Fitting a nanobody to the helices of a bacterial transcriptional regulator

A patch of greasy side chains mixed with charged ones poses a chemical problem: a binder has to cover the hydrocarbon without cutting the charges off from both water and a partner. That is the task on this helix-turn-helix transcriptional regulator from Sphingomonadales. Every structure and outcome here is a computed view of the interface, and none comes from a bench experiment.

Target sequence: MPIKSASDAPASEHLIFARRLKEARKEIGLSQGRLSELAGLDRSYISNLERGSANPSLLKMSQLARIVGRSVSDLLRG

Starting nanobody: QVQLQESGGGLVQPGGSLTLSCAASGYTFGIAPMGWFRQAPGKENEGVAAILVAVGYTTYADSVKGRFTISRDNAKDTVYLRMNSLKPEDTAIYYCASKVWDSALGRYADYWGQGTQVTVSS

Here is the predicted structure of the unmutated complex.
């Protein structure tokens, strides 16, 4: 199985989502703590996710995107 | 394309009430954060109240907590600022603003209304 470029790998998508979620959260002035409360998640999960250490489900990504006023597809663009 | 239009300003006596409206158009999914800002003569622009429309989360400046309420009517794409117990120091031009994600540009863009004057004096 050939190794794809970083932009094609699942880990690459987690890192893109993590970076873009962090950017969107900061842009609208939310702390990690406040985002976790609004999403019904632990603060440590948000911290891990933004570091690229979590593997969020599509449902989780949807919930987070909605809170920051973007679509999942927007947060996954490279 | 995004347009914000305020209304409801005017002259009111101390202790009185006003409700400001901000009608929004030209954007769709994930209706962006909406906020009210004000600027008094000789002062910097300050945030007054904000709402994360998708989830209904609200925040307020300390100076207006307990007196002002931000709300939204999703059917009309309108946010409101109900201002009670108005004081002379609330006198300012009030602006609504939004930070809207533009997928085509790949960035948030700031949009501001024209402003509506609120004057609190006896």
């Amino acid at each position: 199985m050939p190794i794809k470029s970083a932009s094609d790998a699942p880990a690459s998508e987690h890192l893109i989502f993590a970076r873009r979620l962090k950017e969107a959260r900061k842009e609208i002035g939310l702390s990690q703590g406040r985002l976790s409360e609004l999403a019904g998640l632990d603060r440590s999960y948000i911290s891990n996710l933004e570091r690229g250490s979590a593997n969020p489900s599509l449902l989780k990504m949807s919930q987070l995107a909605r809170i920051v006023g973007r679509s999942v597809s927007d947060l996954l663009r490279g | 394309q995004v347009q914000l239009q305020e209304s409801g300003g005017g002259l009111v006596q101390p202790g009185g009430s006003l409700t400001l409206s901000c009608a929004a158009s030209g954007y769709t999914f994930g209706i962006a954060p909406m906020g009210w800002f004000r600027q008094a003569p000789g002062k910097e622009n300050e945030g007054v109240a904000a709402i994360l429309v998708a989830v209904g989360y609200t925040t307020y400046a300390d100076s207006v907590k307990g007196r002002f309420t931000i709300s939204r009517d999703n059917a009309k794409d309108t946010v409101y600022l109900r201002m009670n117990s108005l004081k002379p120091e609330d006198t300012a031009i009030y602006y609504c603003a939004s930070k809207v994600w533009d997928s085509a540009l790949g960035r948030y863009a700031d949009y501001w209304g024209q402003g509506t004057q609120v004057t609190v004096s006896s």

Numbering runs sequentially along each chain, without antibody conventions. The target offers hydrophobic I28, L30, L38, I67 and V68, acidic E27 and D74, and basic R34, R66 and R70. Substitutions are always in the nanobody, and each round builds on the parent sequence, the best design so far.

1. According to the prediction, G30→P/V55→A makes the binder worse at holding the target. In the parent, G30 of CDR1 grazes the target's G69, and V55 of CDR2 brushes its L38, R66 and I67. The variant has no reliable placement, so a stiffer loop and a smaller hydrophobic side chain are both possible causes.

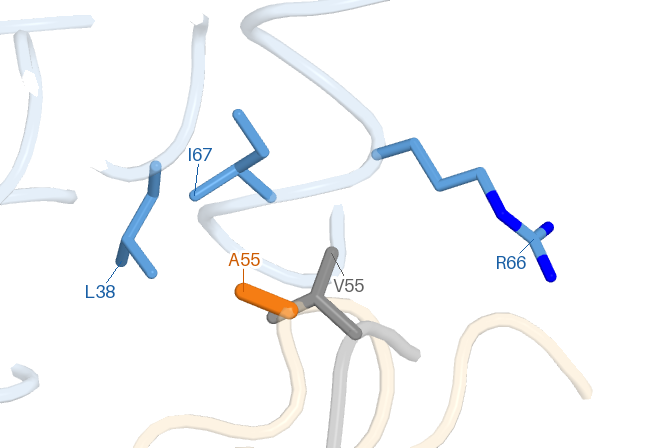
V55→A beside the target's L38, R66 and I67, with the old side chain gray, the new one orange and target residues blue. In every panel, a dashed line is a polar contact in that particular model; the text counts only contacts that most of the models share.

2. For Y57→T/Y108→R, the predicted binding verdict is unfavorable. Y57 in CDR2 hydrogen-bonds to the target's R34 and rests on its L38. Y108 in CDR3 covers the target's A24, E27, I28 and R70 and hydrogen-bonds to its V68 backbone. Threonine lacks the reach of a ring, while arginine brings charge to a partly greasy surface. No convincing complex emerges.

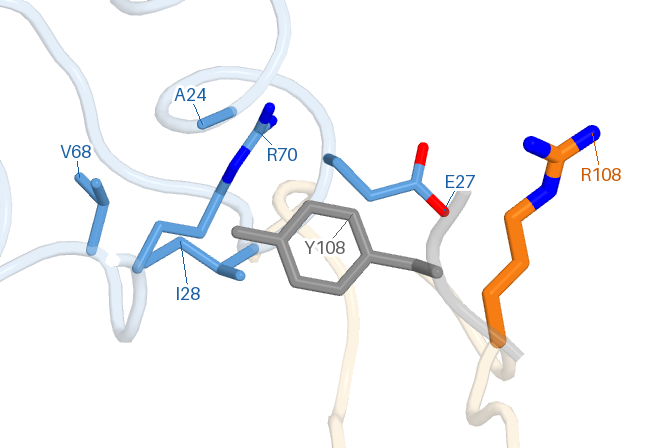
Y108→R laid onto the parent's pose, near the target's A24, E27, I28, V68 and R70.

3. With G30→Y/P33→K in place, the binder is predicted to outperform the parent sequence by far. In CDR1, P33 simply leans on the target's I28, whereas K33 hydrogen-bonds to that residue's backbone, which proline cannot do as a donor. The binder's K99 also settles against I28. Y30, like the glycine, only skims the target's G69, so the lysine is the more visible explanation, though it is not isolated. Both substitutions carry forward.

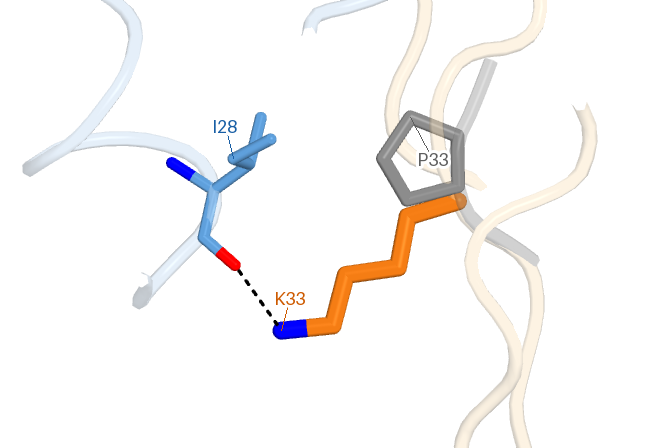
P33→K next to the target's I28.

4. The A32→Y/L52→I variant is expected to bind more strongly than its parent. Where A32 hardly reaches the target, Y32 lies against its I28, I67 and V68, plausibly covering hydrophobic surface that a methyl group leaves open. Position 52 in CDR2 moves from the target's L30 to its L38. The binder's Y30 gains the target's R70 and S71, although K33 loses its hydrogen bond. This becomes the parent sequence.

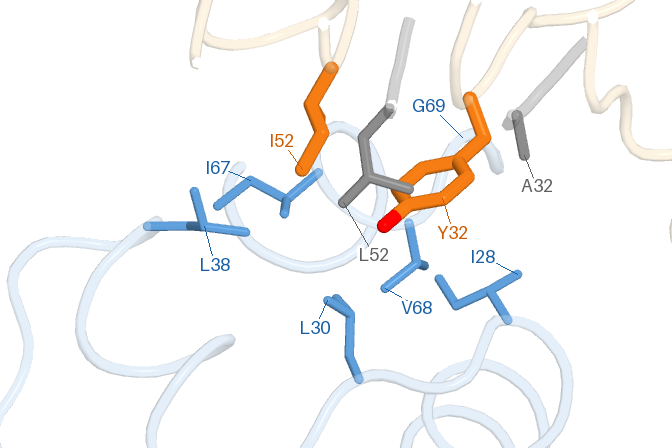
A32→Y/L52→I among the target's I28, L30, L38, I67, V68 and G69.

5. With Y30→D/Y57→V/Y108→L, predicted binding drops sharply. Y30 loses the ring that sits on the target's G69, R70 and S71, and the aliphatic replacements at 57 and 108 have no hydroxyl to offer its R34 or V68. The variant finds no dependable pose, and the blame cannot be divided.

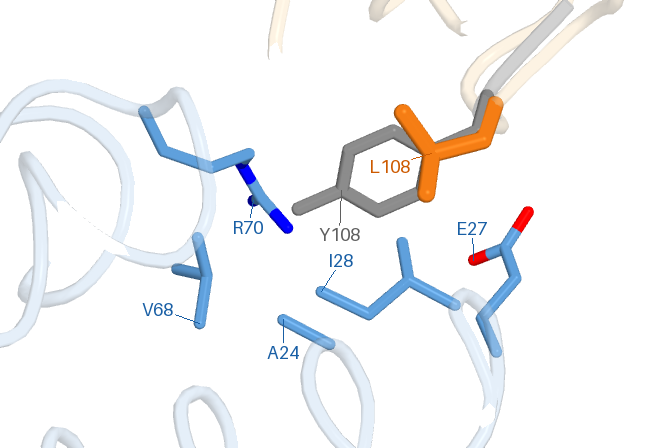
Y108→L laid onto the parent's pose, with the target's A24, E27, I28, V68 and R70.

6. The prediction has A104→S/Y108→A making the binder much worse at holding the target. Position 104 in CDR3 makes no lasting contact as either residue. A108 gives up the tyrosine's broad footprint and merely grazes the target's S71 in a different binding pose, suggesting that this combination cannot hold the original orientation.

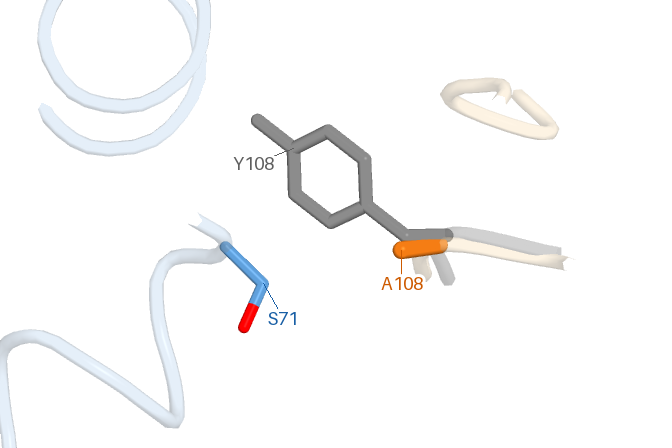
Y108→A near the target's S71, with the old binder laid onto the new pose.

7. On I52→L/A54→V/Y108→H, the computed verdict is strongly unfavorable. The nanobody docks differently: L52 meets the target's I28 and G69 instead of L38, V54 adds its I67 to the R66 contact, and H108 ends up on its S71. These contacts apparently do not make up for the old arrangement.

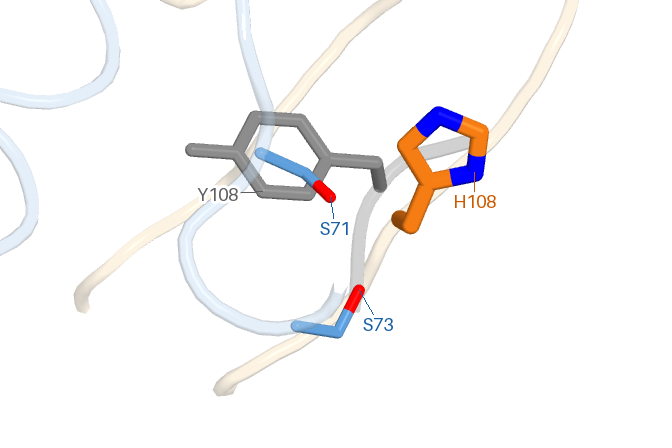
Y108→H by the target's S71 and S73, with the old binder laid onto the new pose.

8. Carrying Y30→F/Y32→N, the binder falls far short of the parent sequence in the prediction. F30 keeps a ring but no steady contact. N32 reaches only the target's G69, giving up I28, I67 and V68. The binder's K33 recovers its hydrogen bond, but a small polar amide is probably a poor cover for that hydrophobic patch.

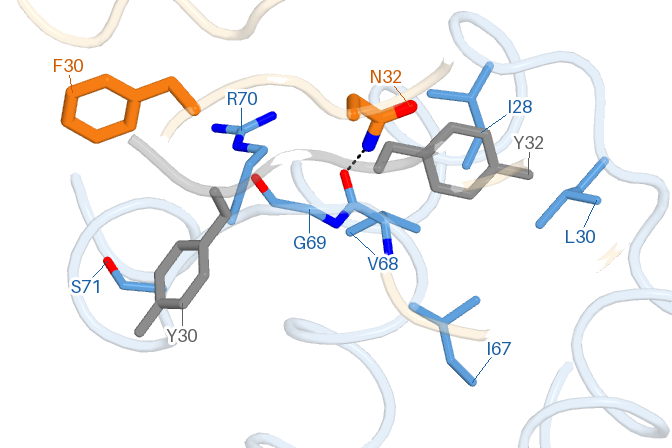
Y30→F/Y32→N with the target's I28, L30, I67, V68, G69, R70 and S71.

9. The A54→K/Y57→I variant is modelled as binding far less strongly than the parent. A54 nestles against the target's R66, where lysine would add both bulk and like charge. Isoleucine cannot reproduce the hydrogen bond from Y57 to the target's R34. Either could explain why no trustworthy pose appears.

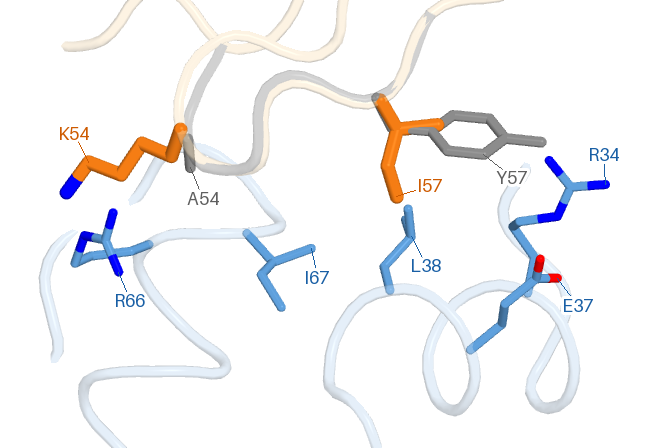
A54→K/Y57→I laid onto the parent's pose, near the target's R34, E37, L38, R66 and I67.

10. Under K99→E/Y108→K, expected binding goes down steeply. K99 in CDR3 sits near the target's acidic E27, so glutamate risks repulsion. Lysine at 108 trades a ring for a positive charge near the target's R70. With the placement uncertain, both explanations remain inferences.

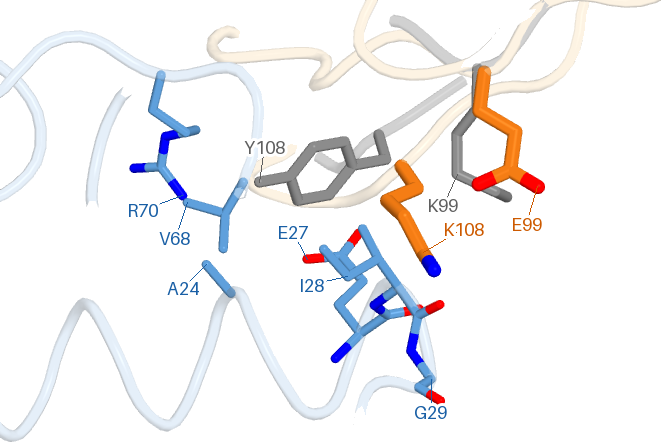
K99→E/Y108→K laid onto the parent's pose, with the target's A24, E27, I28, G29, V68 and R70.

11. By the prediction, Y30→F/Y57→W/K99→I leaves the binder much less able to hold the target. The set removes the hydroxyls at 30 and 57 and the charge near the target's E27, while putting a larger ring by its R34 and L38. No credible complex forms, so extra hydrophobicity alone does not seem to suffice.

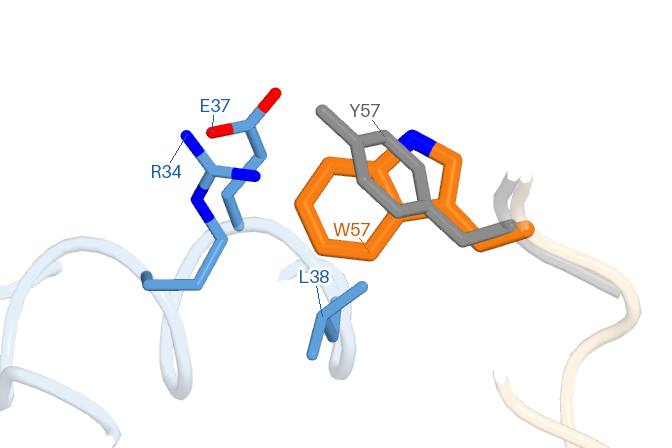
Y57→W laid onto the parent's pose, beside the target's R34, E37 and L38.

12. Looking at Y30→N/Y108→A/A109→L, the predicted verdict is favorable. Neither N30 nor position 109, before or after, has a steady target contact, and A108 just brushes the target's E27. But the pose shifts, and the binder's Y32 now rests on the target's E27 and G69 and hydrogen-bonds to E27, while leaving V68. The vacated space may let Y32 resettle. Y108→A also appears in round 6, so its companions evidently matter, though their contacts do not show why. All three substitutions enter the parent sequence.

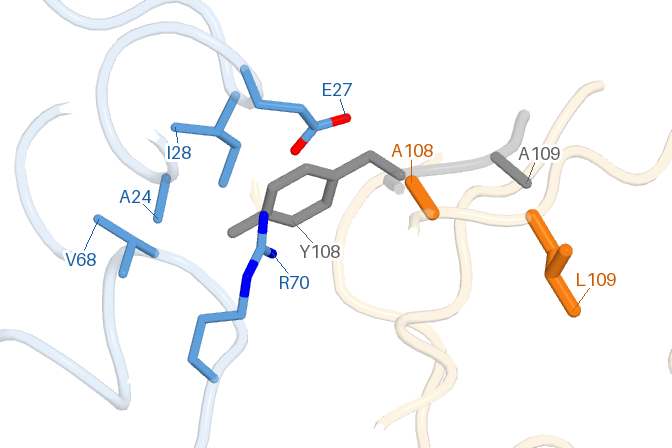
Y108→A/A109→L with the target's A24, E27, I28, V68 and R70.

13. With Y32→A/I52→L in place, the binder is computed to underperform its parent badly. L52 touches the target's I28 and L30 just as I52 now does, but A32 loses the hydrogen bond to its E27 and most of the packing. The binder's W101 moves toward that region, while its K99 loses a salt bridge to E27 and its S103 a hydrogen bond to the target's D74. The missing ring is the likelier cause.

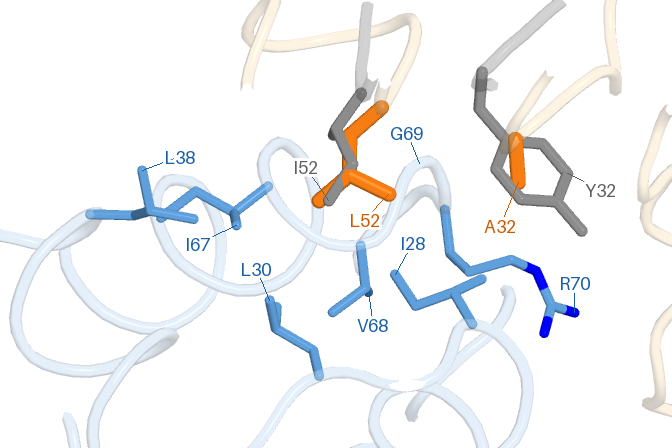
Y32→A/I52→L among the target's I28, L30, L38, I67, V68, G69 and R70.

14. The A54→G/S103→T variant is predicted to bind much more weakly than the parent. Glycine removes the methyl that lies on the target's R66 and may loosen the backbone that hydrogen-bonds to it. Threonine keeps a hydroxyl for the target's D74, but its branch could misalign that bond. Modest as these changes look, the pose becomes unreliable.

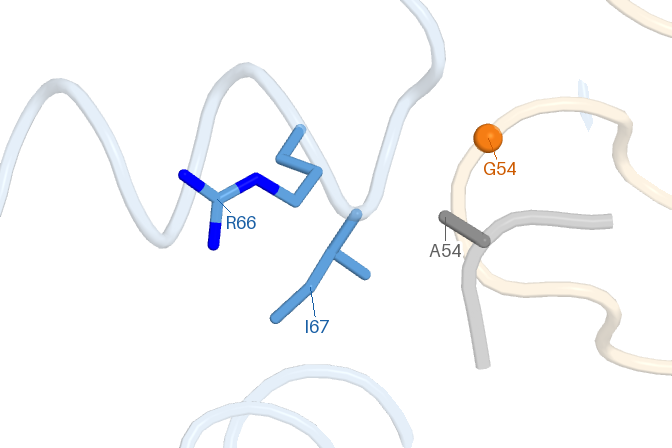
A54→G beside the target's R66 and I67.

15. What happens to modelled binding with Y32→V/A108→Y is that it goes down. Y108 regains its old footprint and its hydrogen bond to the target's V68 backbone. V32, however, keeps only the target's G69, and the binder's S103 lets go of D74. In this background, a tyrosine at 108 apparently cannot stand in for one at 32.

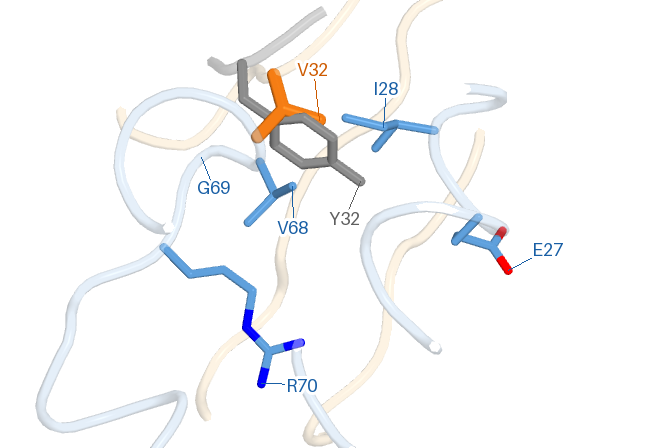
Y32→V with the target's E27, I28, V68, G69 and R70.

16. According to the prediction, V55→I/S103→W greatly weakens the binder's hold. V55 fits against the target's L38 and I67, and S103 hydrogen-bonds to its D74. The variant adopts another pose, with I55 on the target's I28 and W103 on its L59 and S62. The original fit may have no room for the added bulk.

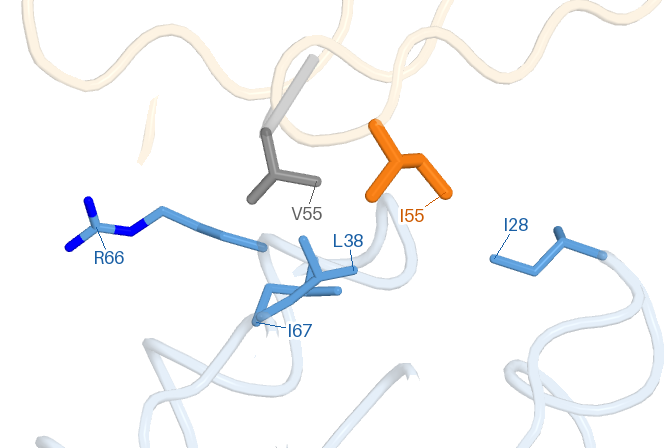
V55→I near the target's I28, L38, R66 and I67.

17. For Y32→W/Y57→G/S103→W, the computed verdict is heavily unfavorable. The substitutions remove the hydroxyls that engage the target's E27, R34 and D74, and glycine also uncovers its L30 and L38. No placement is convincing, and tryptophan at 32 cannot be judged separately.

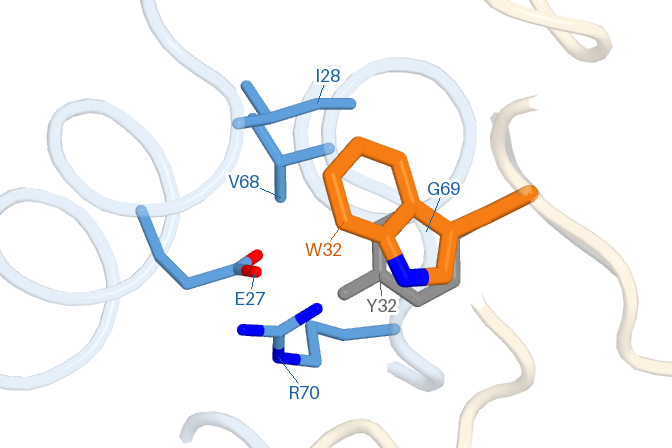
Y32→W laid onto the parent's pose, with the target's E27, I28, V68, G69 and R70.

18. With V55→F/Y57→V, the binder is predicted to trail the parent sequence by a wide margin. Phenylalanine may crowd the target's L38 and I67, while valine cannot span its L30, R34 and L38 as Y57 does. The pose is again unresolved.

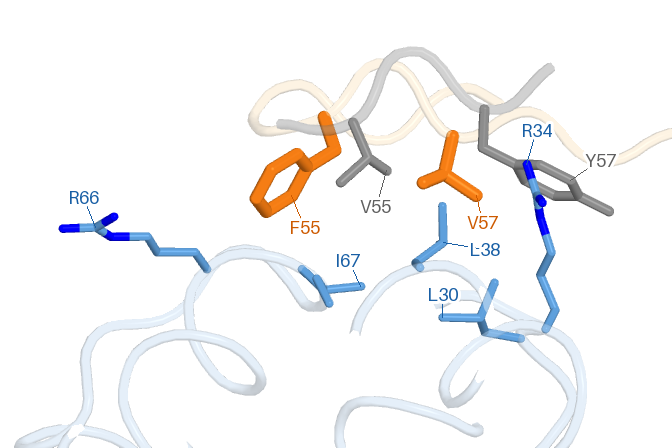
V55→F/Y57→V with the target's L30, R34, L38, R66 and I67.

The best design is the one from round 12, carrying G30→N/A32→Y/P33→K/L52→I/Y108→A/A109→L. Its modelled interface is confident, and it is predicted to bind far better than the start.

Final nanobody: QVQLQESGGGLVQPGGSLTLSCAASGYTFNIYKMGWFRQAPGKENEGVAAIIVAVGYTTYADSVKGRFTISRDNAKDTVYLRMNSLKPEDTAIYYCASKVWDSALGRALDYWGQGTQVTVSS

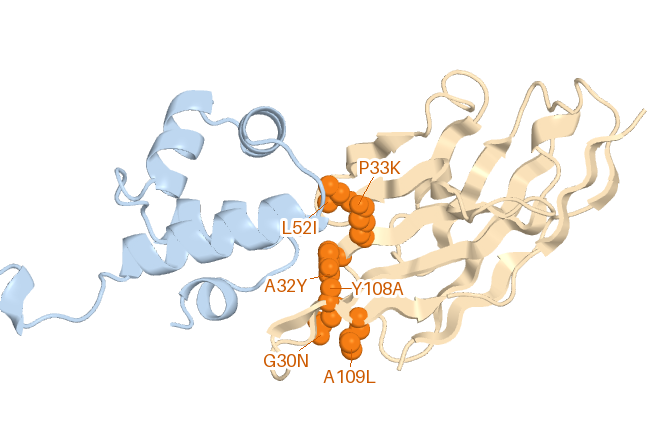
The final complex, with the target pale blue, the binder pale orange and side chains that differ from the start as orange spheres.

What the predictions favor on this target is hydrophobic cover with well-placed polar groups. The binder's Y32 lies over the target's I28 and hydrogen-bonds to its E27, and Y57 spans its L30 and L38 while hydrogen-bonding to R34. Compact binder residues fill in between: I52 on the target's I28 and L30, A54 on its R66, and V55 on its L38 and I67. The binder's K33 bonds to the target's I28 backbone and K99 pairs with its E27, while W101 covers its R70 and D74 and S103 offers D74 a small hydroxyl.

The predictions discourage replacing Y32 or Y57, enlarging positions 54, 55 or 103, and placing like charges near the target's E27, R66 or R70, though each of these was tried only alongside other substitutions. Position 108 depends on context: its tyrosine makes extensive contacts, yet alanine is favored there in the company of N30 and L109.